User: The target is bacterial phosphoribosyl-AMP cyclohydrolase: MSFIDQLKFNADGLIPAIVQEQATGRVLMMAWMNRASLEKTVETGKTWFWSRSRQKFWMKGESSGHVQVIKDLAFDCDGDTLLIQVEQTGAACHEGYQSCFFRSVGAGGDEPKVTEPRLEDPDAIYGKKS

The starting antibody Fv, numbered sequentially along each chain: VH: QVQLQESGPGLVKPSETLSLTCTVSGFPVGKYELHWVRQAPGKGLEWLGVIAVGANTQYNTPFTSRLTISVDTSKNQFSLKLSSVTAADTAVYYCARSDSLDFDHWGQGTLVTVSS VL: EIVLTQSPDFQSVTPKEKVTITCRASQSVLYFLHWYQQKPDQSPKLLIKHASKLESGIPSRFSGSGSGTDFTLTINSLEAEDAATYYCQQSFEYPWTFGQGTKLEIK

Here is the predicted structure of the unmutated complex.
């Protein structure tokens, strides 16, 4: 039996996947997988997600070259959340930050502040942003 | 032991709805992706659609308006309904399970003839 | 939609010979390409998964190769029981699609 049989997908057939840079422990992003995208992830050794809005598979970095190479794949005690440790090429965020979690409101819910430097110009990665 | 078996009427009149059931055993229907594939006499295999975990469906483009795939977890069954059939829908219909993105188990197939 | 084109459509072959069947995809499917054998009046049977991985219980005379758009199924020493129709299938994107089939007959 595959480890996938032990997982608990939600009512929409999805499981959240938290993506963490193995070397630093930095959480880079979270996205959704269905069973088939998780199977693609295991087969390729790179993160594949399911787009709810587009109804399509997507491999992180397939356009930008900013791929996420799997170093470890774990699931939580209830089996309803994945933790995926990766080696990340370039920025994980389309805005050019290492992490998609680059804005913080502090413990009090204050005005959002950018909390890390921009690593790469989004226009250089994806072309001019409209 | 994983098994899938199709059942349903072998003859359907034009313009009516083709309805088939796949009864599965050896695995829970709600945990795997389950597909319908058909084969017209003397022709190749044609993928119709899938019902995934959570009852989410994807249908082949020509069938999006006519095809419904559904699951009944209490009976360990999934089903196909194809509305407004014509002679072009005459085929052997297979149910199949996918595991790791390939079709690892197939039903025996059932011939459905659309004839007036 | 991704079109899979097999070649040849039909081949008459002699036992013990090497047989090669090709599958060309209209766009890259990486290695999400699988091969099935279908004998008359039977369901398809999985032979090769993910371009090159032999399914459990399938004789080692069967092998697969390729990636991207060009794939090959090889039978290295044909047996009489290998007379069948062979299909490739991609699972790279929906809709999943099959090739048109290659029928092998024994001379």
């Amino acid at each position: 039996m595959s480890f996938i049989d032990q997982l608990k997908f939600n009512a929409d057939g999805l499981i959240p996947a938290i993506v963490q840079e193995q070397a630093t422990g930095r959480v880079l992003m979270m996205a959704w997988m269905n069973r088939a995208s998780l199977e693609k992830t295991v087969e390729t050794g790179k993160t594949w997600f399911w787009s709810r809005s587009r109804q399509k598979f997507w491999m992180k970095g397939e356009s930008s070259g900013h791929v996420q190479v799997i170093k470890d794949l774990a699931f939580d005690c209830d089996g309803d959340t994945l933790l995926i440790q990766v080696e990340q090429t370039g920025a994980a965020c389309h805005e050019g930050y290492q992490s998609c979690f680059f804005r913080s409101v502090g413990a009090g819910g204050d005005e959002p502040k950018v909390t890390e430097p921009r690593l790469e110009d989004p226009d250089a990665i994806y072309g001019k942003k409209s | 032991q994983v098994q899938l078996q199709e059942s349903g009427p072998g003859l359907v009149k034009p313009s009516e709805t083709l309805s088939l059931t796949c009864t599965v055993s050896g695995f829970p229907v709600g945990k795997y992706e389950l597909h319908w594939v058909r084969q017209a006499p003397g022709k190749g295999l044609e993928w119709l659609g899938v019902i995934a975990v959570g009852a989410n469906t994807q249908y082949n483009t020509p069938f999006t308006s006519r095809l419904t795939i559904s699951v009944d977890t209490s009976k360990n069954q999934f089903s196909l309904k194809l509305s407004s059939v014509t002679a072009a829908d005459t085929a052997v219909y297979y149910c199949a399970r996918s595991d790791s993105l390939d079709f690892d188990h197939w039903g025996q197939g059932t011939l459905v003839t659309v004839s007036s | 939609e991704i079109v899979l084109t097999q070649s040849p459509d039909f081949q008459s072959v002699t036992p013990k010979e090497k047989v090669t069947i090709t599958c060309r995809a209209s766009q890259s499917v990486l290695y999400f390409l699988h091969w099935y054998q279908q004998k008359p009046d039977q369901s398809p049977k999985l032979l090769i998964k993910h371009a090159s991985k032999l399914e459990s219980g399938i004789p080692s005379r069967f092998s697969g190769s390729g990636s991207g758009t060009d794939f090959t199924l090889t039978i290295n020493s044909l047996e009489a029981e290998d007379a069948a129709t062979y299909y490739c299938q991609q699972s790279f994107e929906y809709p999943w699609t099959f090739g048109q089939g290659t029928k092998l007959e024994i001379k």

Expert: All structures and binding effects here are computed, not measured.

User: What does VH Q58F do in CDR-H2?

Expert: Predicted binding is greatly reduced. In the starting design, our reference, VH Gln58 rests against target Trp50 and hydrogen-bonds to target Gln55. Phenylalanine cannot form that bond, which may matter, but the complex is too uncertain to assign new contacts.

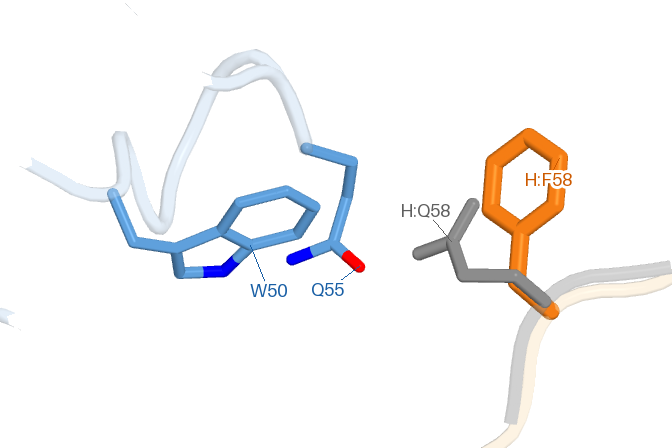
VH Q58F overlaid on the reference pose near target Trp50 and Gln55, with the old side chain gray, the new orange and target residues blue. Each close-up shows one of several predicted models, with close polar atoms joined by dashes; the discussion ignores those that don't recur across predictions.

User: What about VH Q58S + VL S91W?

Expert: This design is predicted to bind far worse and has no reliable pose. Serine may be too short to reach target Gln55, while tryptophan could crowd CDR-L3, where the VL Ser91 backbone bonds to target Lys40. Either swap could be responsible.

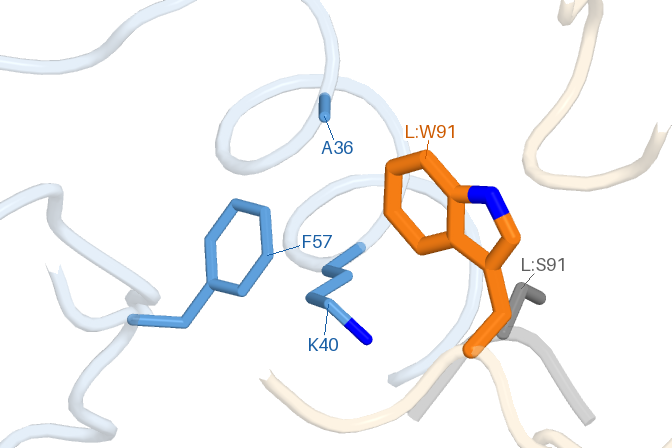
VL S91W with target Ala36, Lys40 and Phe57.

User: And VH Q58N + VH L101Y?

Expert: Predicted affinity falls sharply. VH Leu101 in CDR-H3 nestles against the target's helical Ala36, Glu39 and Lys40. Tyrosine may be too bulky there, and asparagine shortens the reach of VH position 58, but without a dependable pose both explanations are tentative.

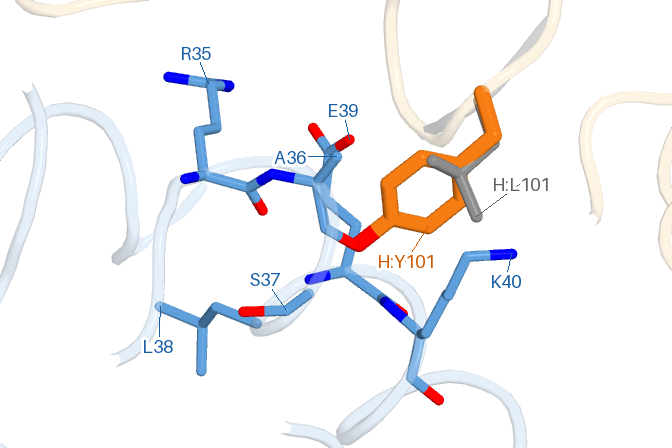
VH L101Y overlaid on the reference pose, beside target Arg35 through Lys40.

User: How does VH S100K fare in CDR-H3?

Expert: Predicted binding is essentially unchanged. Both residues hydrogen-bond to target Glu39 through their backbone, which probably explains why the side chain matters little. The starting design remains the reference.

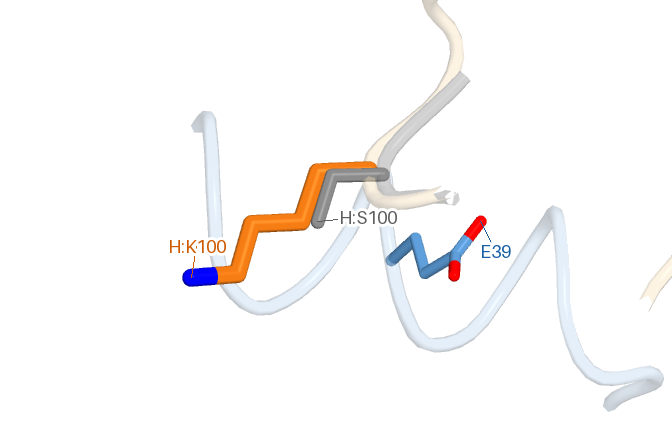
VH S100K beside target Glu39.

User: What happens with VH N56Q in CDR-H2?

Expert: The modelled interaction gets stronger, and this design becomes the reference. VH Asn56 hydrogen-bonds to the backbone of target Asp12, whereas glutamine lies against that residue. The longer side chain may fit this target loop more comfortably, even without the bond.

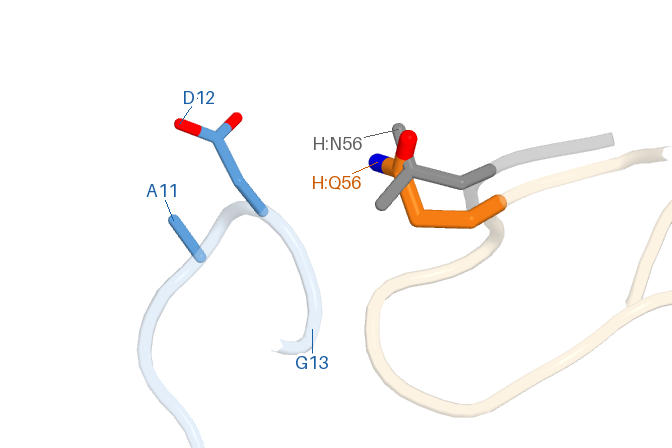
VH N56Q with target Ala11, Asp12 and Gly13.

User: And VL Y31Q in CDR-L1?

Expert: Predicted affinity rises, so the swap joins VH N56Q in the reference. The tyrosine has no consistent target contact, while glutamine settles against target Glu43. A flexible polar side chain may suit this charged helix surface better than a ring.

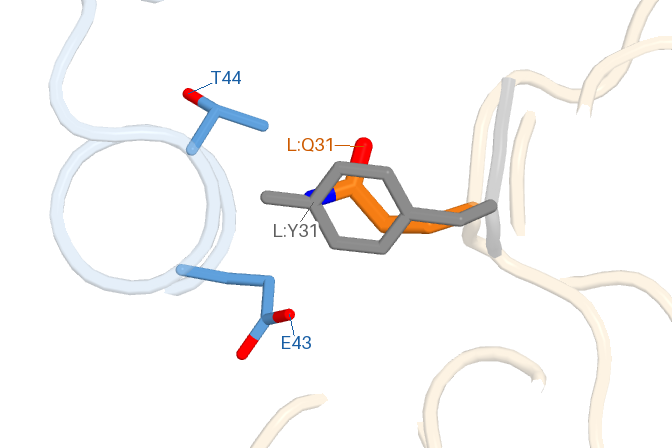
VL Y31Q with target Glu43 and Thr44.

User: What does VL F92W do in CDR-L3?

Expert: Predicted binding is reduced. Tryptophan preserves the backbone hydrogen bond to target Lys40 and the packing against target Trp48, and also reaches target Glu62. These contacts do not explain the decline, and VL Phe92 stays.

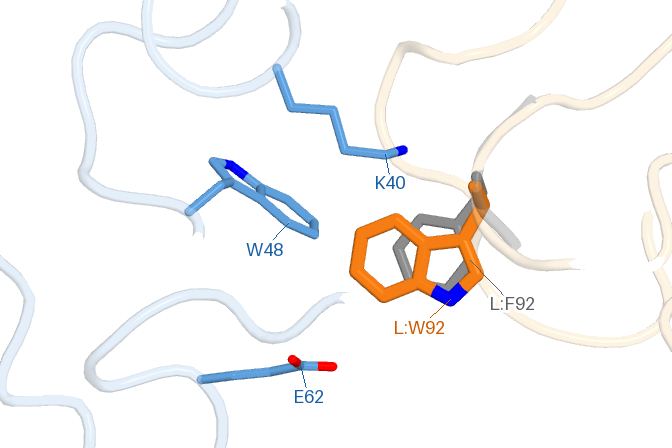
VL F92W among target Lys40, Trp48 and Glu62.

User: How about VH Q58F + VL Q31K?

Expert: The modelled interaction gets weaker. VH Phe58 leans on target Trp50 but gives up the hydrogen bond to target Gln55. VL Lys31 loses glutamine's contact with target Glu43, despite their opposite charges. The effects cannot be separated, though the result fits a preference for VH Gln58.

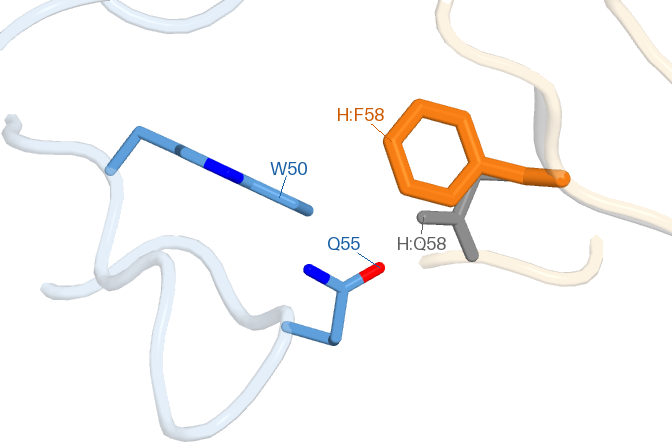
VH Q58F with target Trp50 and Gln55.

User: What about VL K53Y in CDR-L2?

Expert: Predicted affinity falls. VL Lys53 forms a salt bridge with target Glu43, which the neutral tyrosine only grazes. Losing that charge pairing is the likely cost, and the reference keeps lysine.

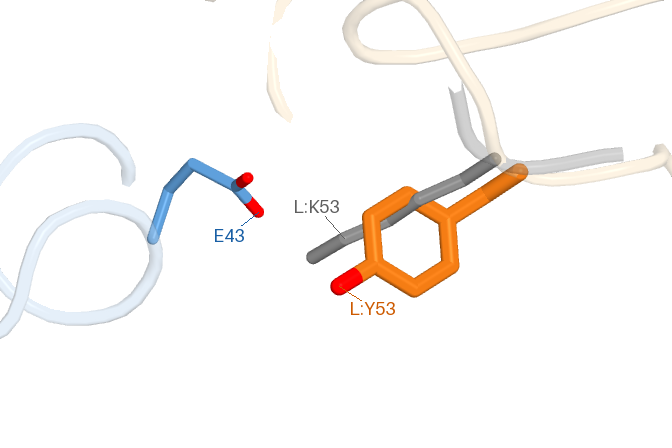
VL K53Y beside target Glu43.

User: And VH E33D + VH L34N in CDR-H1?

Expert: This design is predicted to bind better, and both swaps enter the reference. VH Glu33 brushes target Ala36, and the shorter aspartate lightly touches target Arg35 and Ala36. Neither residue at VH position 34 steadily engages the target, and VH Val53 loses contact with target Gly13. The contacts offer no clear explanation, and neither swap can be credited alone.

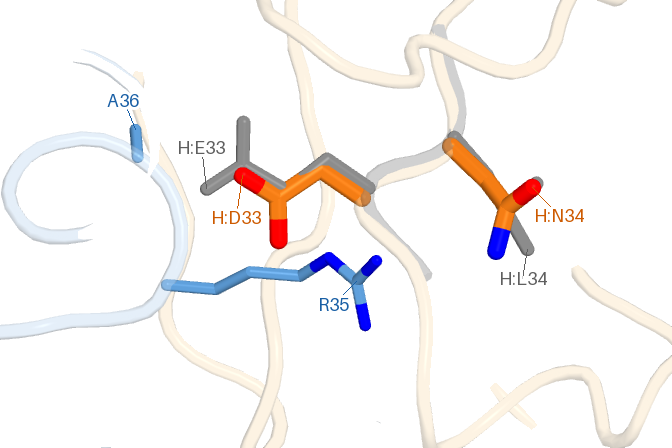
VH E33D + VH L34N near target Arg35 and Ala36.

User: How does VL H50K fare in CDR-L2?

Expert: Predicted binding is reduced. Lysine lies against target Glu43 as histidine does, without forming a salt bridge. Elsewhere, VH Val53 regains target Gly13 and VL Gln31 regains target Glu43, but target Asp5 loses its backbone hydrogen bond from VH Lys31 and its packing with VH Tyr32. Those distant losses may outweigh the gains.

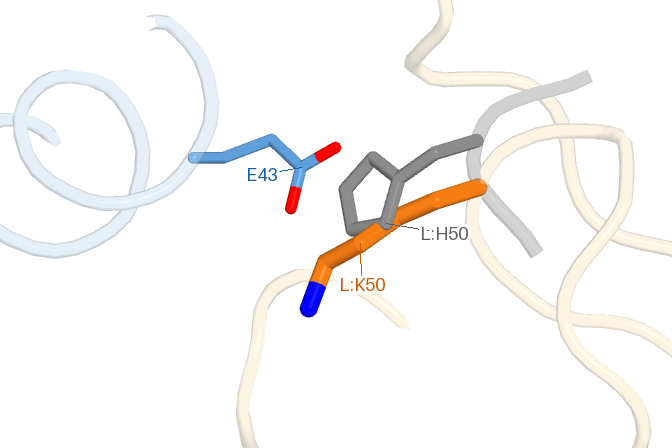
VL H50K beside target Glu43.

User: What happens with VL Y94I in CDR-L3?

Expert: The design is predicted to bind worse than the reference. Both residues contact Trp50 and Phe57 on the target's strands. Tyrosine's broad, flat ring probably matches that aromatic surface better than branched isoleucine does.

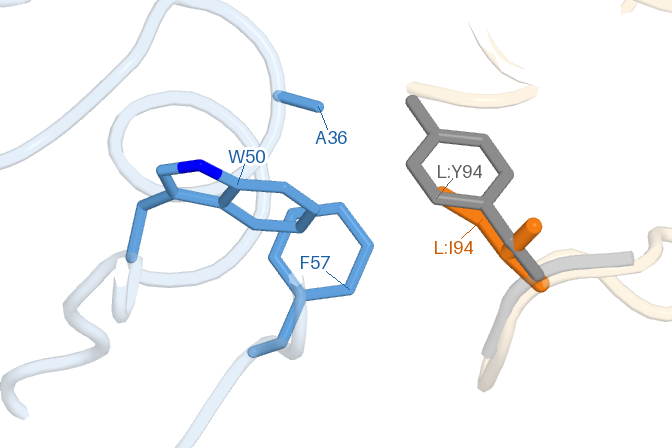
VL Y94I with target Ala36, Trp50 and Phe57.

User: And VH K31Y + VH G54N, in CDR-H1 and CDR-H2?

Expert: The modelled interaction weakens. VH Tyr31 keeps its backbone bond to target Arg35 but lacks lysine's hydrogen bond to the target Asp5 backbone. Where VH Gly54 only skims target Ala11 and Gly13, asparagine presses against Ala11 and bonds to the backbone of target Phe9 and Asn10.

VH Gln56 also gains a bond to the target Ala11 backbone, and VH Gln58 meets target Trp50, but the salt bridge between VH Asp99 and target Arg35 disappears. The lost interactions may be worth more than the new ones, though neither swap is isolated.

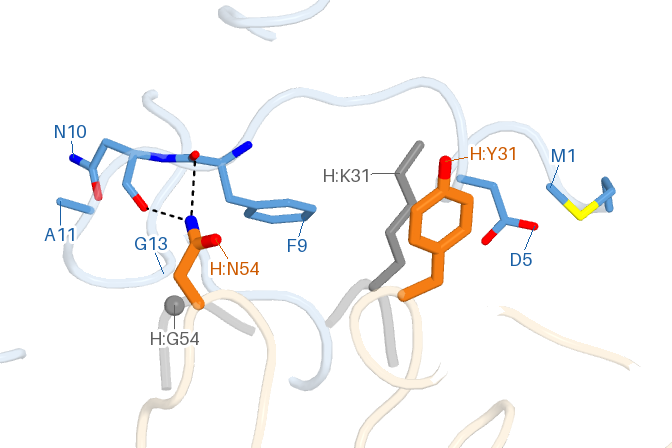
VH K31Y + VH G54N near target Asp5, Phe9, Asn10, Ala11 and Gly13.

User: What about VL L30E + VL F92L?

Expert: Predicted binding is about the same, so the reference stands. In CDR-L1, VL Glu30 rests on target Trp48 as leucine does. VL Leu92 loses phenylalanine's contact with that ring but retains the backbone bond to target Lys40. Both swaps may be tolerated, or their effects may cancel.

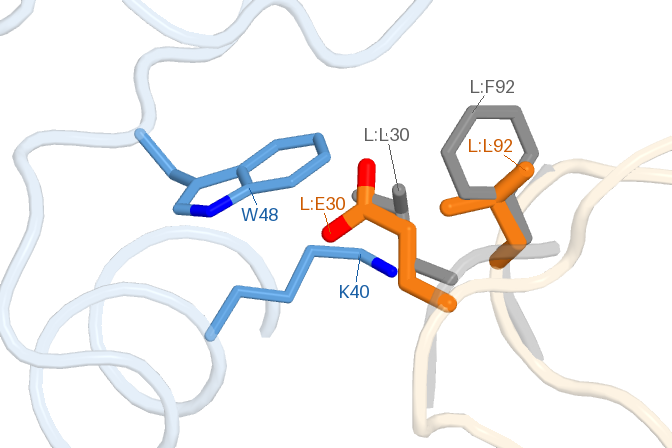
VL L30E + VL F92L with target Lys40 and Trp48.

User: Which design is best overall?

Expert: The one carrying VH E33D + VH L34N + VH N56Q + VL Y31Q. It is predicted to bind far better than the start, with a confidently modelled interface.

Its sequence: VH: QVQLQESGPGLVKPSETLSLTCTVSGFPVGKYDNHWVRQAPGKGLEWLGVIAVGAQTQYNTPFTSRLTISVDTSKNQFSLKLSSVTAADTAVYYCARSDSLDFDHWGQGTLVTVSS VL: EIVLTQSPDFQSVTPKEKVTITCRASQSVLQFLHWYQQKPDQSPKLLIKHASKLESGIPSRFSGSGSGTDFTLTINSLEAEDAATYYCQQSFEYPWTFGQGTKLEIK

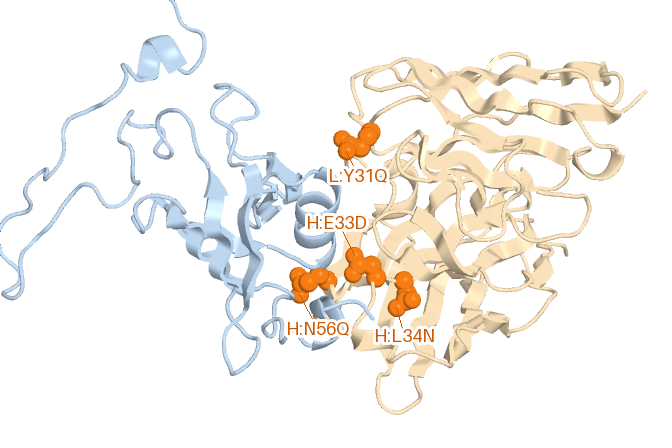
The final complex, with the target pale blue, the binder pale orange and side chains that differ from the start as orange spheres.

User: What does this target want from a binder?

Expert: Along the target's helix, the predictions favor complementary charges, with VH Asp99 at target Arg35 and VL Lys53 at target Glu43. VH Leu101, VL Phe32 and VL His50 supply packing, while the backbones of VH Ser100, VL Ser91 and VL Phe92 bond to target Glu39 or Lys40.

On the strands, they favor aromatic VL Tyr94 against target Trp50 and Phe57, and the long amide of VH Gln58 at target Gln55. Elsewhere, VH Lys31 and Tyr32 donate hydrogen bonds to target Asp5, and VH Gln56 suits target Asp12. VL Gln31 and the VH Asp33 and Asn34 pair are also preferred, despite little steady contact in the final complex.

The predictions argue against replacing VH Gln58, enlarging VL Phe92 to tryptophan, putting lysine at VL position 50, or trading a salt bridge for extra contacts.